Substitutions in a minibinder directed at a CreA family protein

A protein surface that mixes nonpolar side chains with charged groups and exposed backbone poses a chemical problem: a binder must cover the former without stripping water from polar atoms it cannot pair. Here the surface belonged to a CreA family protein from Pseudomonadota, and the binder was a helical miniprotein of 63 residues. All structures, and all judgments of whether binding rose, fell or held, were computed rather than measured.

Target sequence: MKRLQIFLVTLGLSILLAGCSDNEVGEVSLGVFTTKDIKLDMLQDPIVTGVSCHIAHVKADLDFADPSDMSIACRQTGPITLAMISAIDKSKDGEIVFKTSKSIFFKSLKVRRIYDSENKTLIYVSYSTKEVQGSHKHSLSTVPLWGNPVWSQVDQLDKQG

Starting binder: SYEETLRIGTILINRLRRAVRDGDRERAARVYRRITPLLRFVAEEDKEKYIRVMEELARRLGN

The two are predicted to dock like this:
């Protein structure tokens, strides 16, 4: 009777402990007897603010196990302007637009934006800097400029550069 | 918007400051090339502020 209600309240409190990071927008609980959850974070590109990305990754209270795969999905959520595209790093290496800075155990997760000028497309690569079994976990998402006024305008940047 | 342009400019100026502090001439040059075309979207009164900071940072990098 009362013991079942106490258990249900305790379970509810465990769900609420999925609380607060600056970027967290959700989580998937993997069980009441594990410390591992799938965290869903949102980031907005700090230069191309018309792009938002969601990242799924496994978070554990203790960083002793190989982290699970990560995944990223990026979408246009607002205007993408010529000023924004003119300001991004266009080298083949691109630039980091997100890194986890809140835990030393998860500093290995980064998101890099690479601009594919031939296809007028923004590429977002989430990746780990930790090698696991001879590889580095990674995922990508793309946001083409097609369908925006900027699609026609970016050719002008070469003439002014 | 204009506020977005100034926010982007602040980001790039701070990246330039870090490249100059680190003595990384190649990284600094890449950031200079990114700031320069952005100035076409900046009002004249604000352009002077950017130019002054960029010139000061260039002097530090050359010395």
């Amino acid at each position: 009777m009362k013991r079942l209600q106490i258990f249900l309240v305790t379970l509810g409190l465990s769900i609420l402990l999925a609380g607060c990071s600056d970027n967290e927008v959700g989580e998937v609980s993997l069980g009441v007897f594990t410390t591992k959850d799938i965290k869903l974070d949102m980031l907005q590109d700090p230069i191309v603010t018309g792009v938002s990305c969601h990242i799924a990754h496994v978070k554990a209270d203790l960083d002793f196990a190989d982290p699970s795969d990560m995944s990223i999905a990026c979408r246009q959520t607002g205007p993408i302007t010529l000023a924004m595209i003119s300001a991004i790093d266009k080298s083949k290496d691109g630039e980091i637009v997100f890194k986890t800075s809140k835990s030393i155990f998860f500093k290995s997760l980064k998101v890099r934006r690479i601009y594919d000028s031939e296809n007028k497309t923004l590429i977002y690569v989430s990746y780990s800097t930790k090698e696991v079994q001879g590889s580095h976990k990674h995922s990508l998402s793309t946001v083409p400029l097609w369908g925006n006024p900027v699609w026609s305008q970016v050719d002008q940047l070469d003439k002014q550069g | 918007s204009y506020e977005e342009t100034l926010r982007i400019g602040t980001i790039l100026i701070n990246r330039l400051r870090r490249a100059v502090r680190d003595g990384d001439r190649e990284r600094a040059a890449r950031v200079y090339r990114r700031i320069t075309p952005l100035l076409r979207f900046v009002a004249e009164e604000d352009k002077e502020k950017y130019i002054r900071v960029m010139e000061e940072l260039a002097r530090r990098l050359g010395n």

Each variant was built on the current lead, initially the starting design, and compared with it.

Variant 1. Leucine was put in place of Arg34, in the binder's second helix. The starting design had no reliable pose on the target, so the arginine had no assignable contacts. Predicted affinity decreased. The variant also lacked a reliable pose, leaving the decline unexplained.

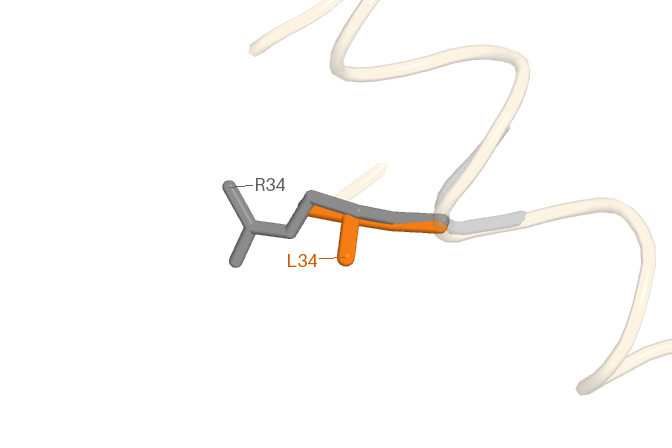
Leucine in place of Arg34, with the old binder overlaid on the new pose; close-ups show old side chains gray, new ones orange and target residues blue, though none was near enough here. Only one of the repeated predictions is pictured each time, with dashes for its possible hydrogen bonds; only those that persist from model to model count as bonds in the text.

Variant 2. The binder received valine in place of Ile11 and proline in place of Arg15, both in the first helix, and proline in place of Arg40 in the second. None had known contacts. The modelled complex appeared less stable than the starting one and remained poorly defined. Prolines can disrupt helices, but no single substitution could be blamed.

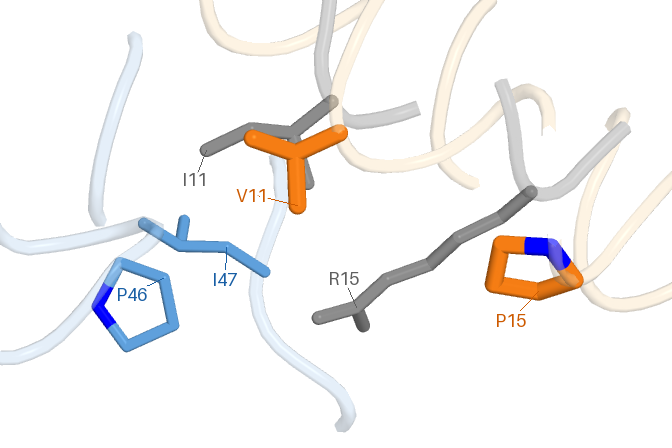
Valine in place of Ile11 and proline in place of Arg15 near target Pro46 and Ile47, with the old binder overlaid on the new pose.

Variant 3. Leucine in place of Ile11, lysine in place of Arg40 and arginine in place of third-helix Met54 were evaluated together, again without known prior contacts. They helped predicted binding, and all were carried forward. A credible pose emerged, with Leu11 against Pro46 and Ile47 of a target loop, while Lys40 and Arg54 made no consistent contact. Leucine plausibly suited that nonpolar patch, although its contribution was not isolated.

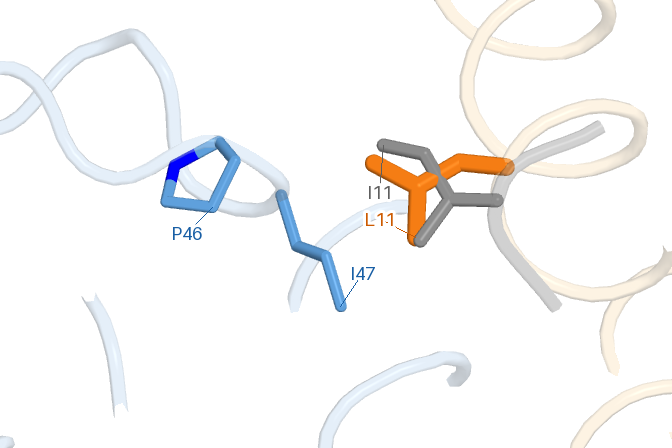
Leucine in place of Ile11, with target Pro46 and Ile47.

Variant 4. This binder had phenylalanine in place of Glu4, lysine in place of Leu12 and glutamine in place of Arg30. Glu4 and Leu12 had grazed target Thr49 and Ala87, respectively, and Arg30 had formed a salt bridge with target Asp89. Predicted affinity fell sharply relative to the current lead. No dependable pose remained, and this variant alone could not apportion the loss.

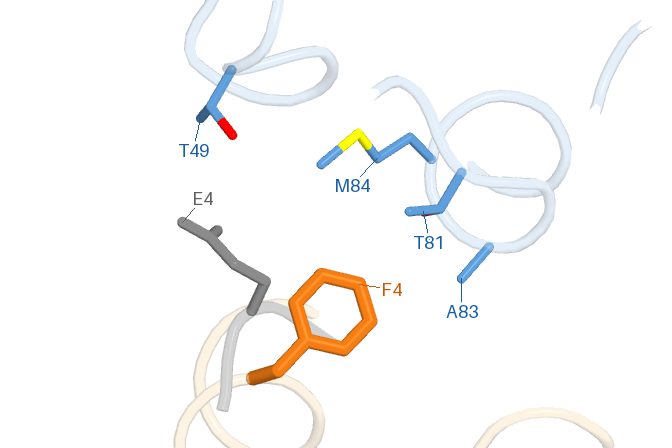
Phenylalanine in place of Glu4, overlaid on the earlier pose, with target Thr49, Thr81, Ala83 and Met84.

Variant 5. Lysine in place of Leu12, the binder residue grazing target Ala87, was next tested alone. The modelled complex appeared far less stable than the current lead and had no reliable pose. This substitution was thus sufficient for a large loss, perhaps because it forced a charge against a nonpolar surface or disturbed the binder's own packing.

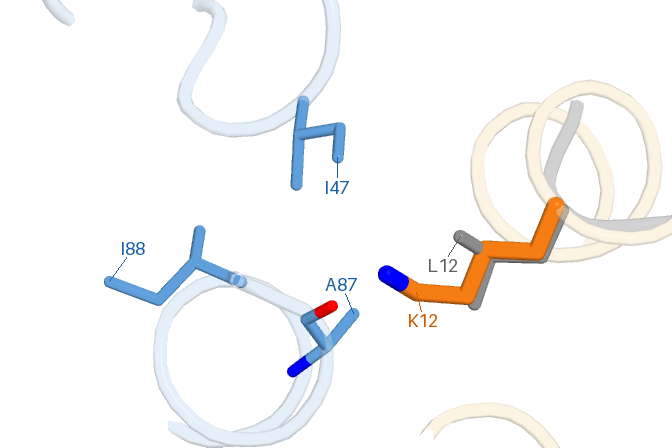
Lysine in place of Leu12, overlaid on the earlier pose, with target Ile47, Ala87 and Ile88.

Variant 6. Binding was evaluated for glutamine in place of Val53, a third-helix binder residue with no persistent target contact. The substitution helped predicted binding and was retained. Gln53 likewise stayed off the target, so contacts did not explain the gain; glutamine's greater helical propensity may have contributed.

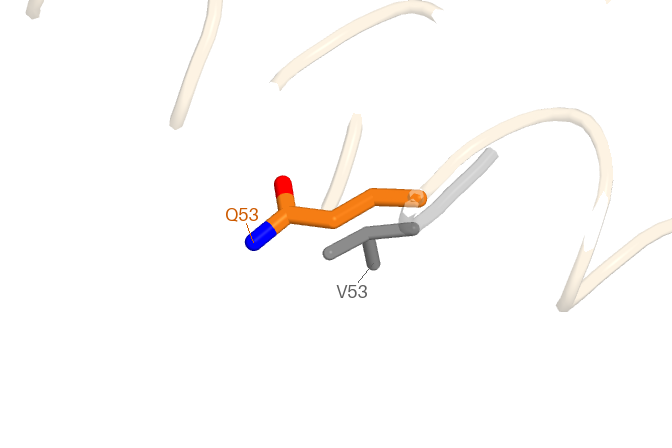
Glutamine in place of Val53, with no target residue near enough to draw.

Variant 7. Valine was put in place of binder Thr5, which lay at the fringe of target Ala83. Predicted affinity was about unchanged, and the current lead stood. Val5 touched Ala83 just as lightly, while binder Leu38 stopped packing against it. Exchanging a hydroxyl for a methyl apparently offered little at this edge.

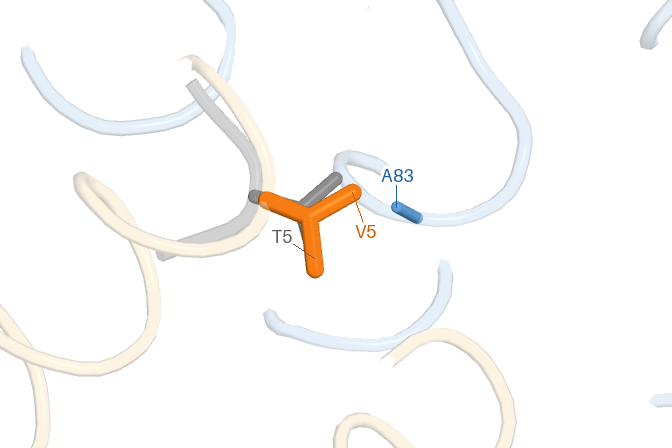
Valine in place of Thr5, with target Ala83.

Variant 8. The binder received serine in place of Pro37, a second-helix residue that brushed target Ser86. The modelled complex appeared more stable, and this variant became the current lead. Ser37 still only brushed Ser86, but binder Leu12 now packed against target Ala87, while binder Glu4 lost its packing on target Met84. Removing the proline may have relaxed the helix and reseated the binder.

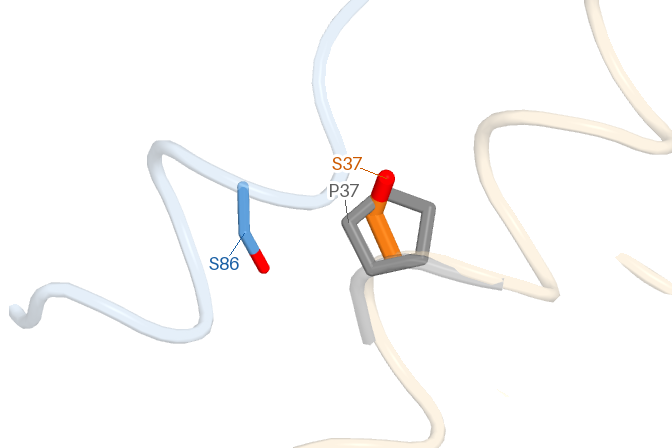
Serine in place of Pro37, with target Ser86.

Variant 9. Binding was evaluated for asparagine in place of Leu11, the binder residue resting on target Pro46 and Ile47. It hurt predicted binding severely. Asn11 scarcely reached either residue, suggesting that a small polar amide could not replace leucine's hydrocarbon surface.

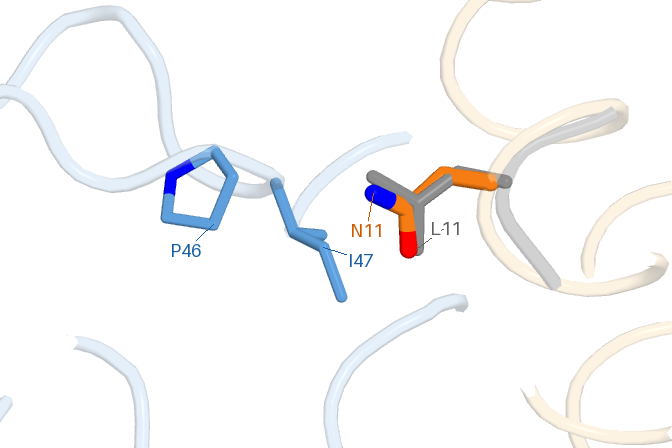
Asparagine in place of Leu11, with target Pro46 and Ile47.

Variant 10. Methionine was put in place of binder Arg7, which had hydrogen-bonded to the backbone of target Pro46. Predicted affinity decreased relative to the current lead. Met7 made no lasting target contact, probably because its side chain had no donor to offer the backbone carbonyl.

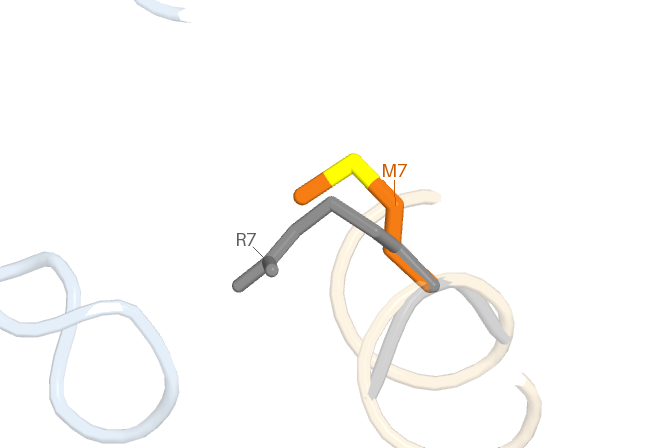
Methionine in place of Arg7, with the old binder overlaid on the new pose and no target residue near enough to draw.

Variant 11. This binder had leucine in place of Phe41, whose ring had covered Leu82, Ala83 and Ser86 of a target helix. The modelled complex appeared less stable than the current lead. Leu41 kept Leu82 and Ala83 but missed Ser86. Elsewhere, binder Thr5 and Arg15 gained packing on target Ala83 and Ile47, respectively, while binder Ile8 lost Ile47. The smaller side chain seemingly covered too little of the helix, and the rearrangement did not compensate.

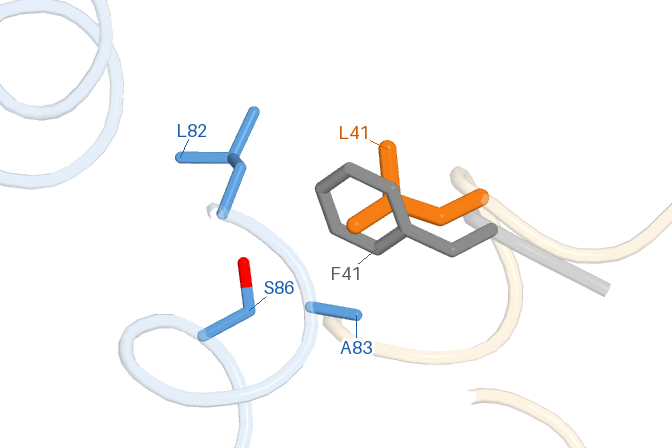
Leucine in place of Phe41, with target Leu82, Ala83 and Ser86.

Variant 12. Glutamine in place of binder Arg30, the salt-bridge partner of target Asp89, was evaluated alone. It neither helped nor hurt predicted binding appreciably and was not kept. Gln30 hydrogen-bonded to and packed against Asp89, while binder Arg27 formed new salt bridges with target Asp89 and Glu95. These replacements probably offset the lost charge.

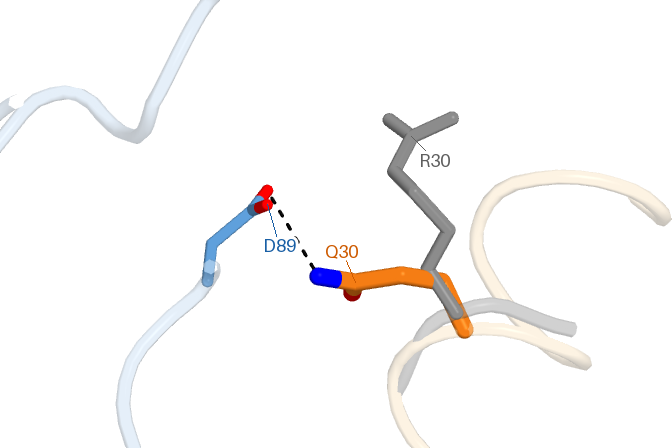
Glutamine in place of Arg30, with target Asp89.

Variant 13. The binder received proline in place of Glu4, methionine in place of Arg15 and glutamate in place of Leu38. On the target, Glu4 had hydrogen-bonded to and packed against Thr49, Arg15 had paired with Glu95, and Leu38 had rested on Ala83. Predicted affinity dropped steeply, and no credible pose survived. Lost polar pairings, a proline in the helix or a carboxylate facing nonpolar surface could each have contributed.

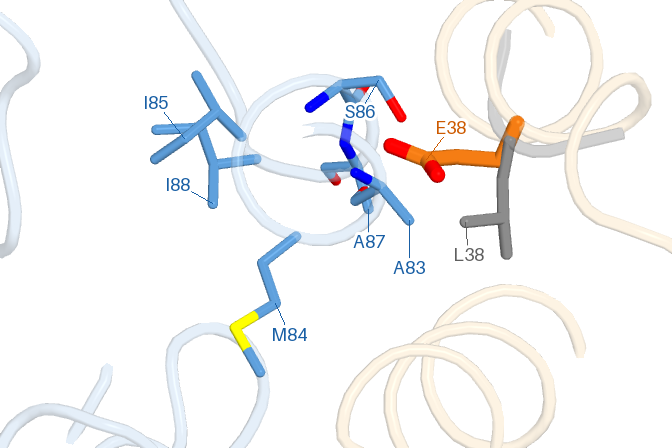
Glutamate in place of Leu38, overlaid on the earlier pose, with target residues Ala83 through Ile88.

Variant 14. Tryptophan was put in place of binder Leu11, which packed against target Pro46 and Ile47. The modelled complex appeared far less stable than the current lead. Trp11 lay against Ile47 and target Glu95 but abandoned Pro46, and binder Leu12 lost target Ala87. Together with the asparagine result, this suggested that the position required a close fit as well as hydrophobicity.

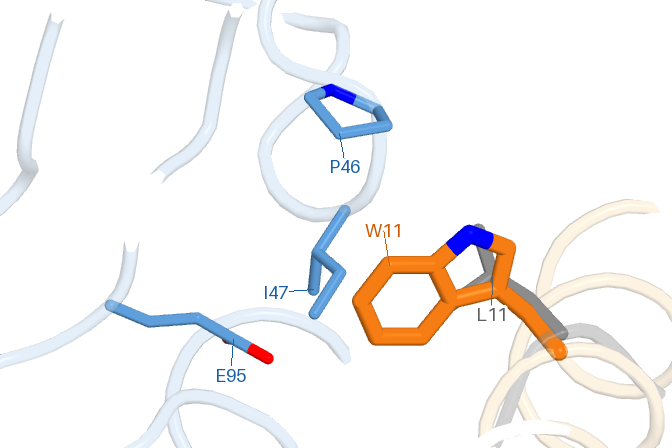
Tryptophan in place of Leu11, with target Pro46, Ile47 and Glu95.

Variant 15. Binding was evaluated for tryptophan in place of Glu4, glycine in place of Leu11 and tyrosine in place of Leu12. These binder residues had engaged target Thr49, the Pro46–Ile47 patch and Ala87, respectively. The combination greatly hurt predicted binding and left no reliable pose. Glycine presumably left the patch uncovered and the aromatic rings may have crowded their sites, but these effects were inseparable.

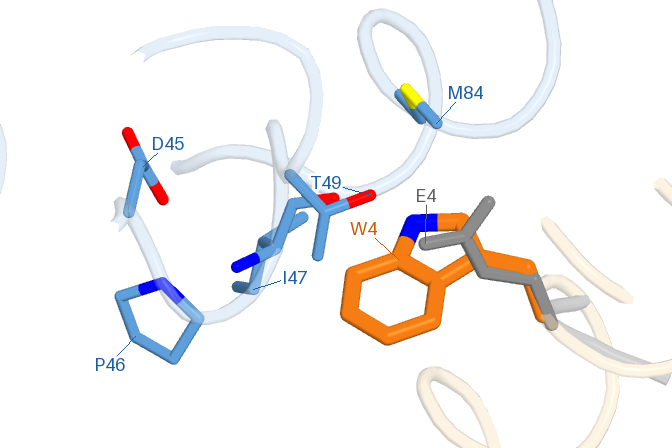
Tryptophan in place of Glu4, overlaid on the earlier pose, with target Asp45, Pro46, Ile47, Thr49 and Met84.

Variant 16. This binder had glycine in place of Leu11, methionine in place of Arg34 and tyrosine in place of Phe41. On the target, Leu11 had covered Pro46 and Ile47, and Phe41 had covered Leu82, Ala83 and Ser86. Arg34 had hydrogen-bonded to the Ala87 backbone, packed against Ile88 and Asp89, and formed a salt bridge with Glu95. Predicted affinity decreased greatly, and the pose became uncertain. Loss of the leucine's packing or the arginine's network was a plausible cause, though no substitution was isolated.

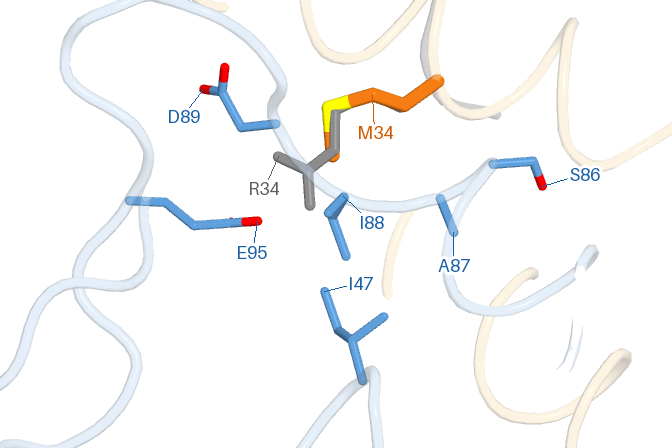
Methionine in place of Arg34, with target Ile47, Ser86, Ala87, Ile88, Asp89 and Glu95.

The best design overall was variant 8, which differed from the start by Leu11, Ser37, Lys40, Gln53 and Arg54. Its predicted binding was far better than that of the starting design, and its interface was modelled with confidence.

Final binder: SYEETLRIGTLLINRLRRAVRDGDRERAARVYRRITSLLKFVAEEDKEKYIRQREELARRLGN

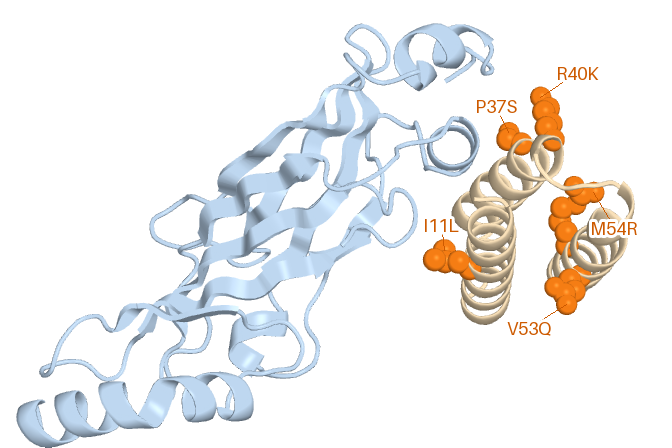
The final complex, with the target pale blue, the binder pale orange and side chains differing from the start as orange spheres.

For this target, the predictions favored a closely fitted nonpolar center supplied by the binder's first two helices. Binder Leu11 covered target Pro46 and Ile47, Leu12 met Ala87, and Phe41 spanned Leu82, Ala83 and Ser86. Binder Ile8, on target Ile47 and Met84, and Leu38, on Ala83, completed this surface but were never varied alone.

Around it, the predictions favored hydrogen-bond donors and positive charge, with binder Arg7 at the target's Pro46 backbone and Arg15, Arg30 and Arg34 facing target Asp89 or Glu95. Position 30 also tolerated glutamine, whereas the individual contributions of Arg15 and of Glu4, at target Thr49, remained untested. Serine was preferred to proline at binder position 37, and glutamine to valine at 53. The predictions argued against a small polar or very bulky residue at 11, lysine at 12, a smaller aliphatic side chain at 41, and removal of the side-chain donor at 7 or the arginine at 34.